Sequence variants of a nanobody against a bacterial glyoxalase-like domain-containing protein

The starting design was a nanobody modelled against a bacterial glyoxalase-like domain-containing protein, which it met mainly through its second complementarity-determining region (CDR2). No structure or outcome described here was measured: all were computed, with the effect of each replacement inferred from a prediction of the complex.

Target sequence: MRFELDHLFVCTAPGAPEAEKLVEFGLHEGPPNRHPGQGTANRRFAFANAMIELLWVSDAHEAQSERARRTLLWERWSGREAEASPFGICLRPADSSSTEPPFPAWQYRPTYLPDPLLMYIGDAGIEEPMWVYLDFMRRSQS

Starting nanobody sequence: QVQLQESGGGLVQPGGSLRLSCAASGTDLSIDFVGWYRQAPGKERELVASIFDFDSVYYAESVEGRFTISRDNVKNTLYLQMNSLKPEDTAMYYCRDYETKSWGQGTQVTVSS

Residues are numbered sequentially along each chain, without an antibody numbering scheme. In CDR2, Phe52 and Tyr58 lay against target loop residues around Phe136, while Asp53 and Phe54 faced the strand bearing target Arg44. Asp55 and Val57 hydrogen-bonded through their backbones to target Ser140 and Arg138. The CDR1 residue Ile31 rested on target Pro31, and Phe33, framework Leu47 and the CDR3 residue Tyr98 lined the target loop from Tyr112 to Leu117. Each variant was built on and compared with the template, the best design up to that point.

Lysine in place of Phe52 was predicted to impair binding. The phenylalanine had packed against target Phe136 and Met137, whereas the variant could not be placed reliably on the target. A charged amine is probably ill suited to this nonpolar patch.

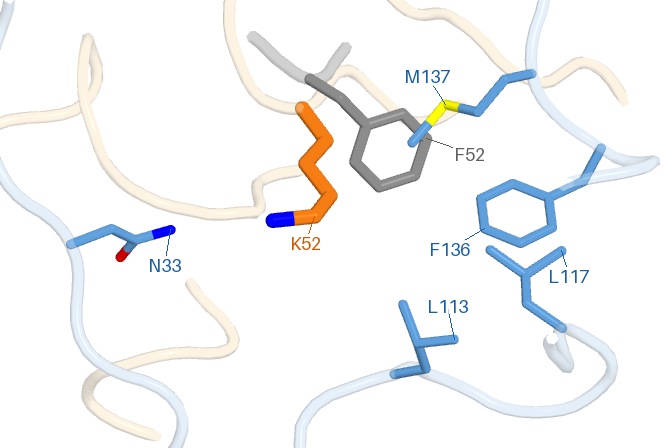
Lysine (orange) in place of Phe52 (gray), with target residues including Leu113, Leu117, Phe136 and Met137 in blue. Here and below, any dashes link polar atoms that lie close in one sampled model; some don't hold up in repeat predictions, and the text doesn't count them.

With glycine in place of Phe52, predicted affinity fell. The binding arrangement was again uncertain, but removing the side chain would be expected to leave target Phe136 and Met137 uncovered and to loosen CDR2.

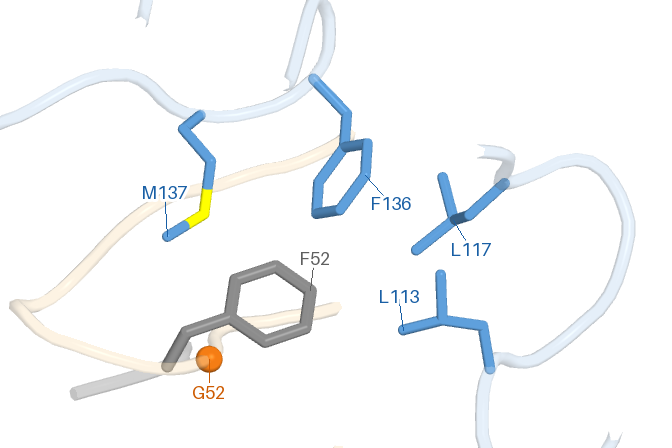
Glycine in place of Phe52, with target Leu113, Leu117, Phe136 and Met137.

Tyrosine in place of Ile31 was predicted to be tolerated, without clear gain, and the template was kept. The ring reached target Gly30 as well as Pro31, and the residue's backbone hydrogen-bonded to target Arg44. Nanobody Asp53, however, stopped packing against that arginine, which may have offset the additions.

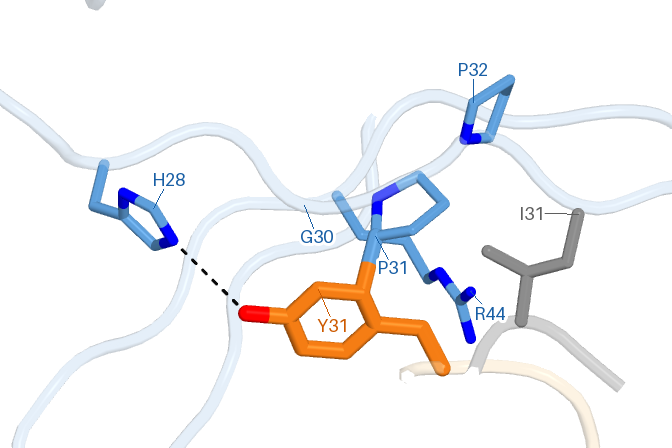
Tyrosine in place of Ile31, with target Gly30, Pro31, Pro32 and Arg44.

Asparagine in place of Phe54 was predicted to diminish binding. The original ring lay across target Arg44, Ala46 and Met51, a surface that a small polar amide would probably cover poorly. The variant gave no dependable model of the complex.

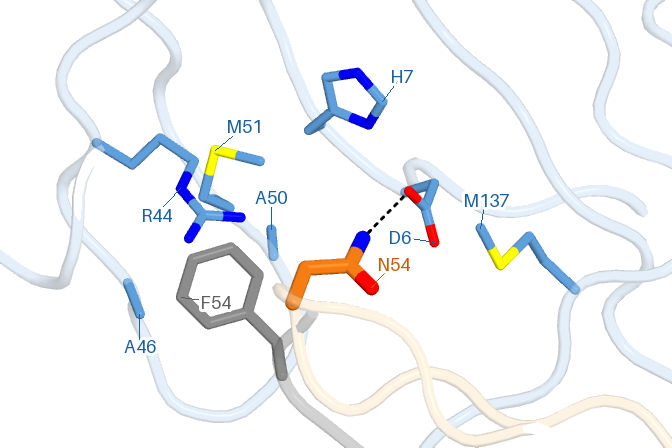
Asparagine in place of Phe54, with target residues including Arg44, Ala46 and Met51.

Predicted affinity dropped with leucine in place of Tyr58. The tyrosine had packed on target Leu117 and Phe136, and without it the nanobody's position was uncertain. Since leucine is also hydrophobic, the reach or flat face of the ring may be what mattered.

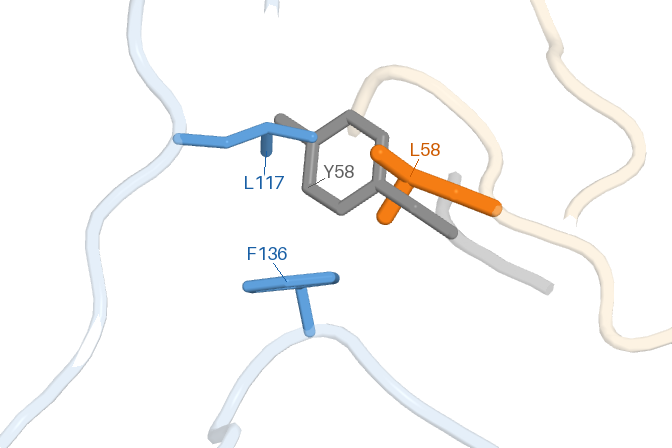
Leucine in place of Tyr58, with target Leu117 and Phe136.

Tryptophan in place of Phe52 was predicted to be damaging, and its contacts could not be assigned with confidence. Aromatic character alone evidently did not suffice. Taken with the lysine and glycine variants, this suggested that the space beside target Phe136 and Met137 suits a nonpolar group of about phenylalanine's size.

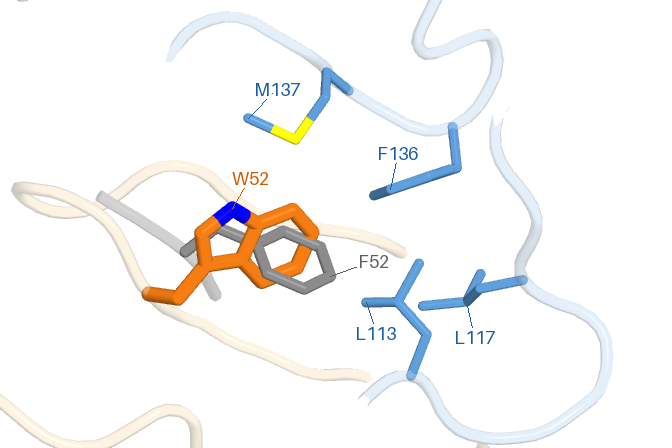
Tryptophan in place of Phe52, with target Leu113, Leu117, Phe136 and Met137.

Histidine in place of Lys101, in CDR3, left predicted affinity essentially unchanged and was not adopted. Both side chains only grazed target Thr111, consistent with a position at the margin of the interface.

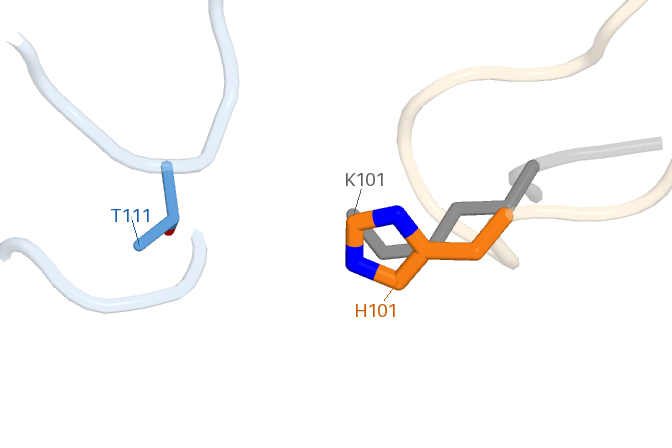
Histidine in place of Lys101, with target Thr111.

Isoleucine in place of Glu99, also in CDR3, was predicted to improve binding. The glutamate had made only glancing contact with target Asn33 and Arg34, while isoleucine packed against Arg34 and Pro36. A proline ring and the hydrocarbon stem of an arginine both offer nonpolar surface, which plausibly favored the hydrophobic side chain despite the nearby positive charge. This variant became the template.

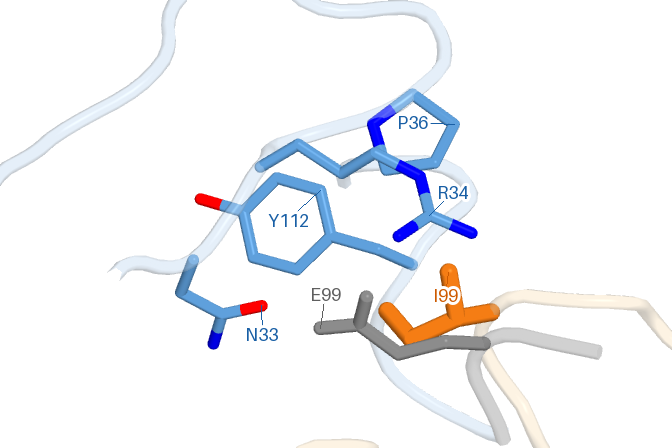
Isoleucine in place of Glu99, with target Asn33, Arg34, Pro36 and Tyr112.

With serine in place of Ile31, predicted affinity rose sharply. Packing on target Pro31 gave way to a hydrogen bond with the backbone of target Pro32, and the serine's own backbone bonded to target Asn33 and Arg44. In CDR2, Phe54 gained packing on target Gly30, Ser56 a hydrogen bond to target Asp6, and Val57 packing on target Arg138. A small polar residue may have let the nanobody settle closer than either isoleucine or tyrosine allowed. Ser31 joined Ile99 in the template.

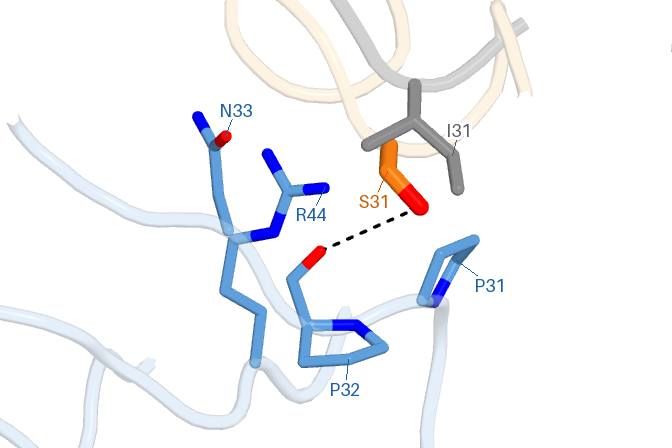
Serine in place of Ile31, with target Pro31, Pro32, Asn33 and Arg44.

Lysine in place of Tyr98 was predicted to impair binding severely. The tyrosine had rested on target Pro114, but the lysine lay against target Tyr112. Although nanobody Glu64 gained a salt bridge to target Arg138, Ser31 lost its backbone bonds to target Asn33 and Arg44, and Ile99 left target Arg34. The ring-on-proline contact may therefore help to hold the neighboring loops in position.

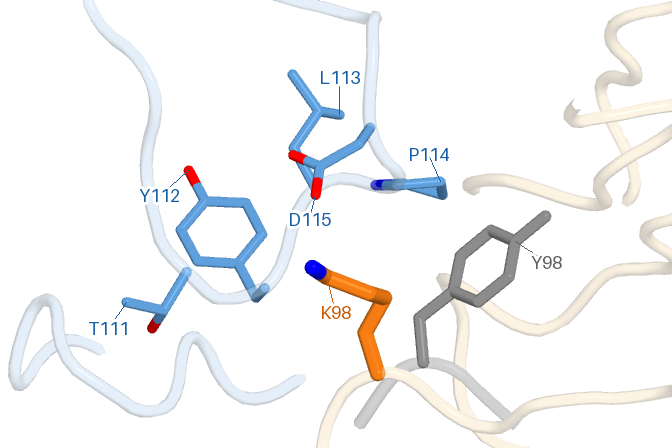
Lysine in place of Tyr98, with the target loop from Thr111 to Asp115.

Valine in place of Phe54 caused a large fall in predicted affinity. The phenylalanine had spanned target Gly30, Arg44, Ala46 and Met51, whereas valine merely brushed target Ser140. Though nonpolar, it was apparently too short to fill the site.

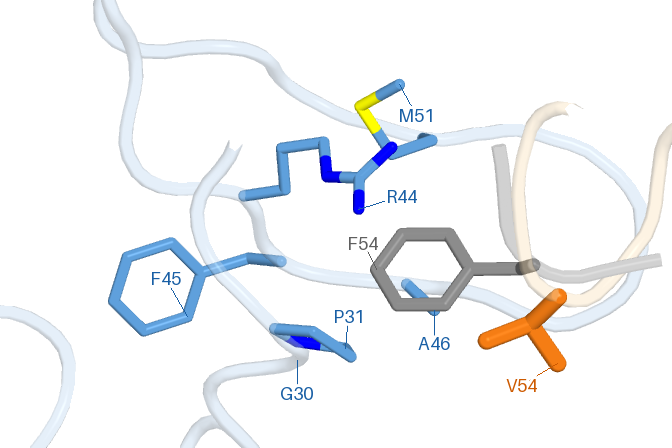
Valine in place of Phe54, with target residues including Gly30, Arg44, Ala46 and Met51.

Proline in place of Asp55 was predicted to diminish binding. It retained a backbone hydrogen bond to target Ser140 and added packing on target Asn49, Ala50 and Met51, while nanobody Phe33 reached target His35. However, Ser31 lost its backbone bonds to target Asn33 and Arg44, and nanobody Asp53 moved its packing from target Met51 to Arg44 and approached the like-charged target Glu53. The rigid proline may have shifted the interface at a cost greater than its new contacts repaid.

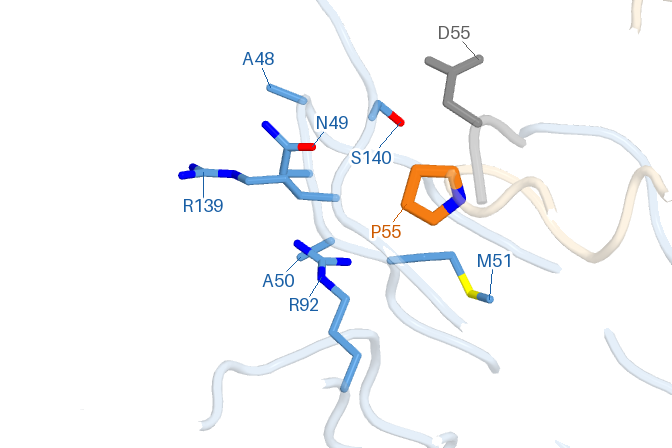
Proline in place of Asp55, with target residues including Asn49, Ala50, Met51 and Ser140.

Alanine in place of Ser30, in CDR1, was predicted to boost binding and was carried into the template. Either residue made only slight contact with target Pro31 and Arg44, so the contacts did not explain the gain.

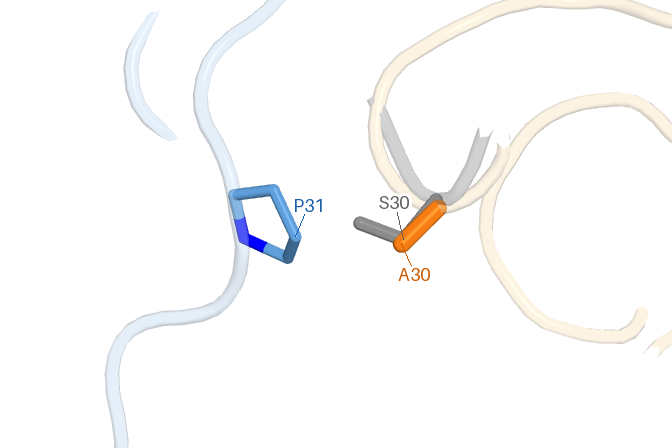
Alanine in place of Ser30, with target Pro31.

Asparagine in place of Asp53 was predicted to be neutral, and the template kept aspartate. The salt bridge to target Arg44 became a hydrogen bond, packing on target Met51 persisted, and nanobody Phe54 additionally touched target Pro31. A negative charge thus seemed dispensable when a similarly shaped group still engaged the arginine.

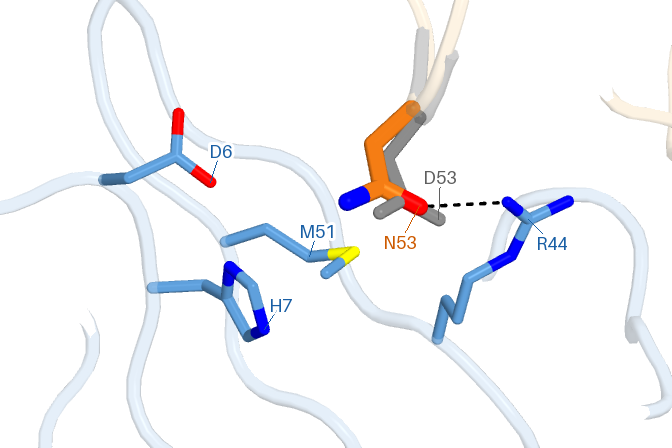
Asparagine in place of Asp53, with target Asp6, His7, Arg44 and Met51.

With serine in place of Asp53, predicted affinity declined. The shorter side chain scarcely reached target Arg44 or Met51, and new packing of nanobody Ala30 on target Pro31 did not compensate. Alongside the asparagine variant, this pointed to reach as more important than charge.

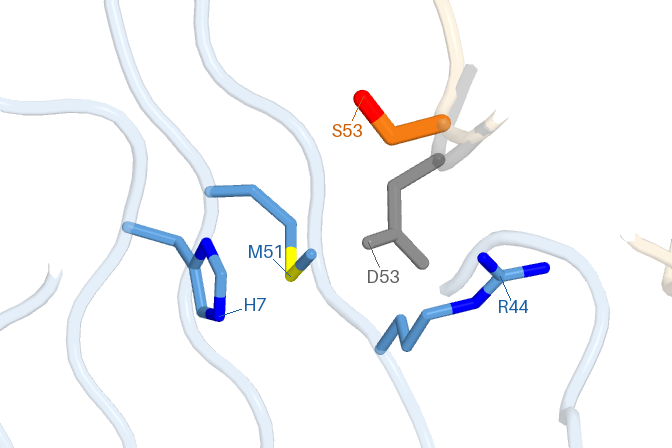
Serine in place of Asp53, with target His7, Arg44 and Met51.

Glutamate in place of Phe54 was predicted to be damaging. It formed no lasting contact with the target, even with Arg44 available as a partner. Nanobody Ala30 and Phe33 gained packing on target Pro31 and Asn33, respectively, but Ser31 lost its backbone bond to target Arg44 and Phe52 its contact with target Pro114. As with asparagine and valine, the likely cause was loss of the broad aromatic surface.

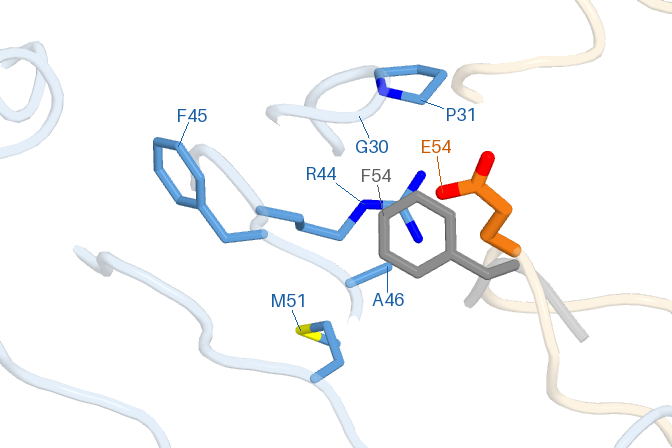
Glutamate in place of Phe54, with target residues including Gly30, Arg44, Ala46 and Met51.

Glutamate in place of Tyr98 was predicted to impair binding. It still packed on target Pro114, and nanobody Lys101 gained a hydrogen bond to the backbone of target Thr111, so no lost contact accounted for the result. Because both charges fared worse than tyrosine, an uncharged ring is probably the better partner for this proline.

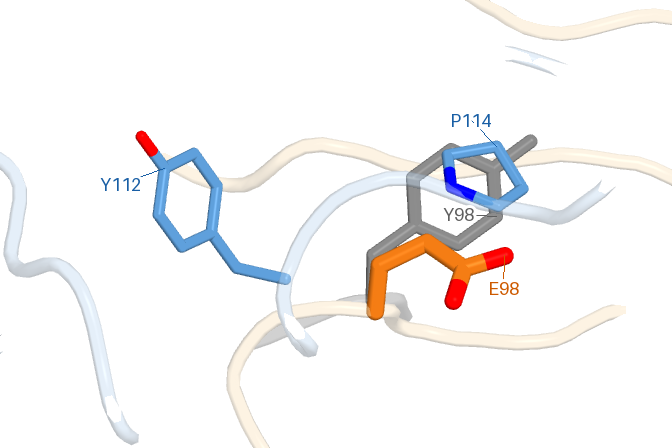
Glutamate in place of Tyr98, with target Tyr112 and Pro114.

The best design overall carried alanine in place of Ser30, serine in place of Ile31 and isoleucine in place of Glu99. Its interface was modelled with confidence, and it was predicted to bind far better than the starting design.

Final nanobody sequence: QVQLQESGGGLVQPGGSLRLSCAASGTDLASDFVGWYRQAPGKERELVASIFDFDSVYYAESVEGRFTISRDNVKNTLYLQMNSLKPEDTAMYYCRDYITKSWGQGTQVTVSS

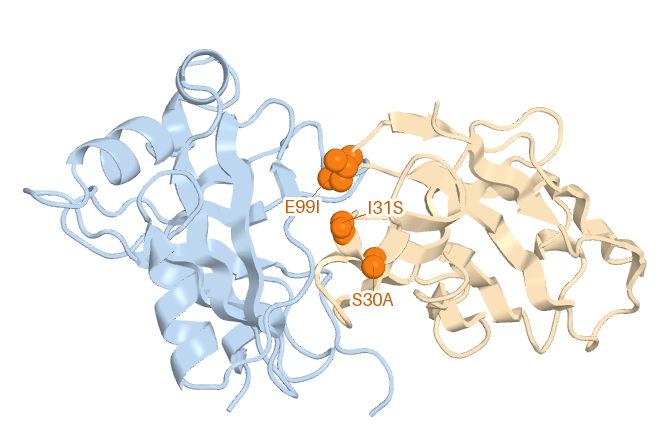
The final complex, with the target in pale blue, the nanobody in pale orange and the replaced side chains Ala30, Ser31 and Ile99 as orange spheres.

For this target, the predictions favored an interface built on nanobody aromatic residues: Phe52 against the nonpolar patch of target Leu113, Pro114, Leu117, Phe136 and Met137, Tyr58 beside it, Phe54 over target Gly30, Arg44, Ala46 and Met51, and Tyr98 on target Pro114. Around these, they favored a small polar residue at nanobody position 31, a hydrophobic one at 99 facing target Arg34 and Pro36, and aspartate or asparagine at 53 to engage target Arg44. Alanine was preferred to serine at 30, while lysine and histidine served equally at 101. The predictions argued against charged or smaller replacements for the aromatic residues, tryptophan at 52, serine at 53, and proline at 55, where CDR2 pairs with the target backbone.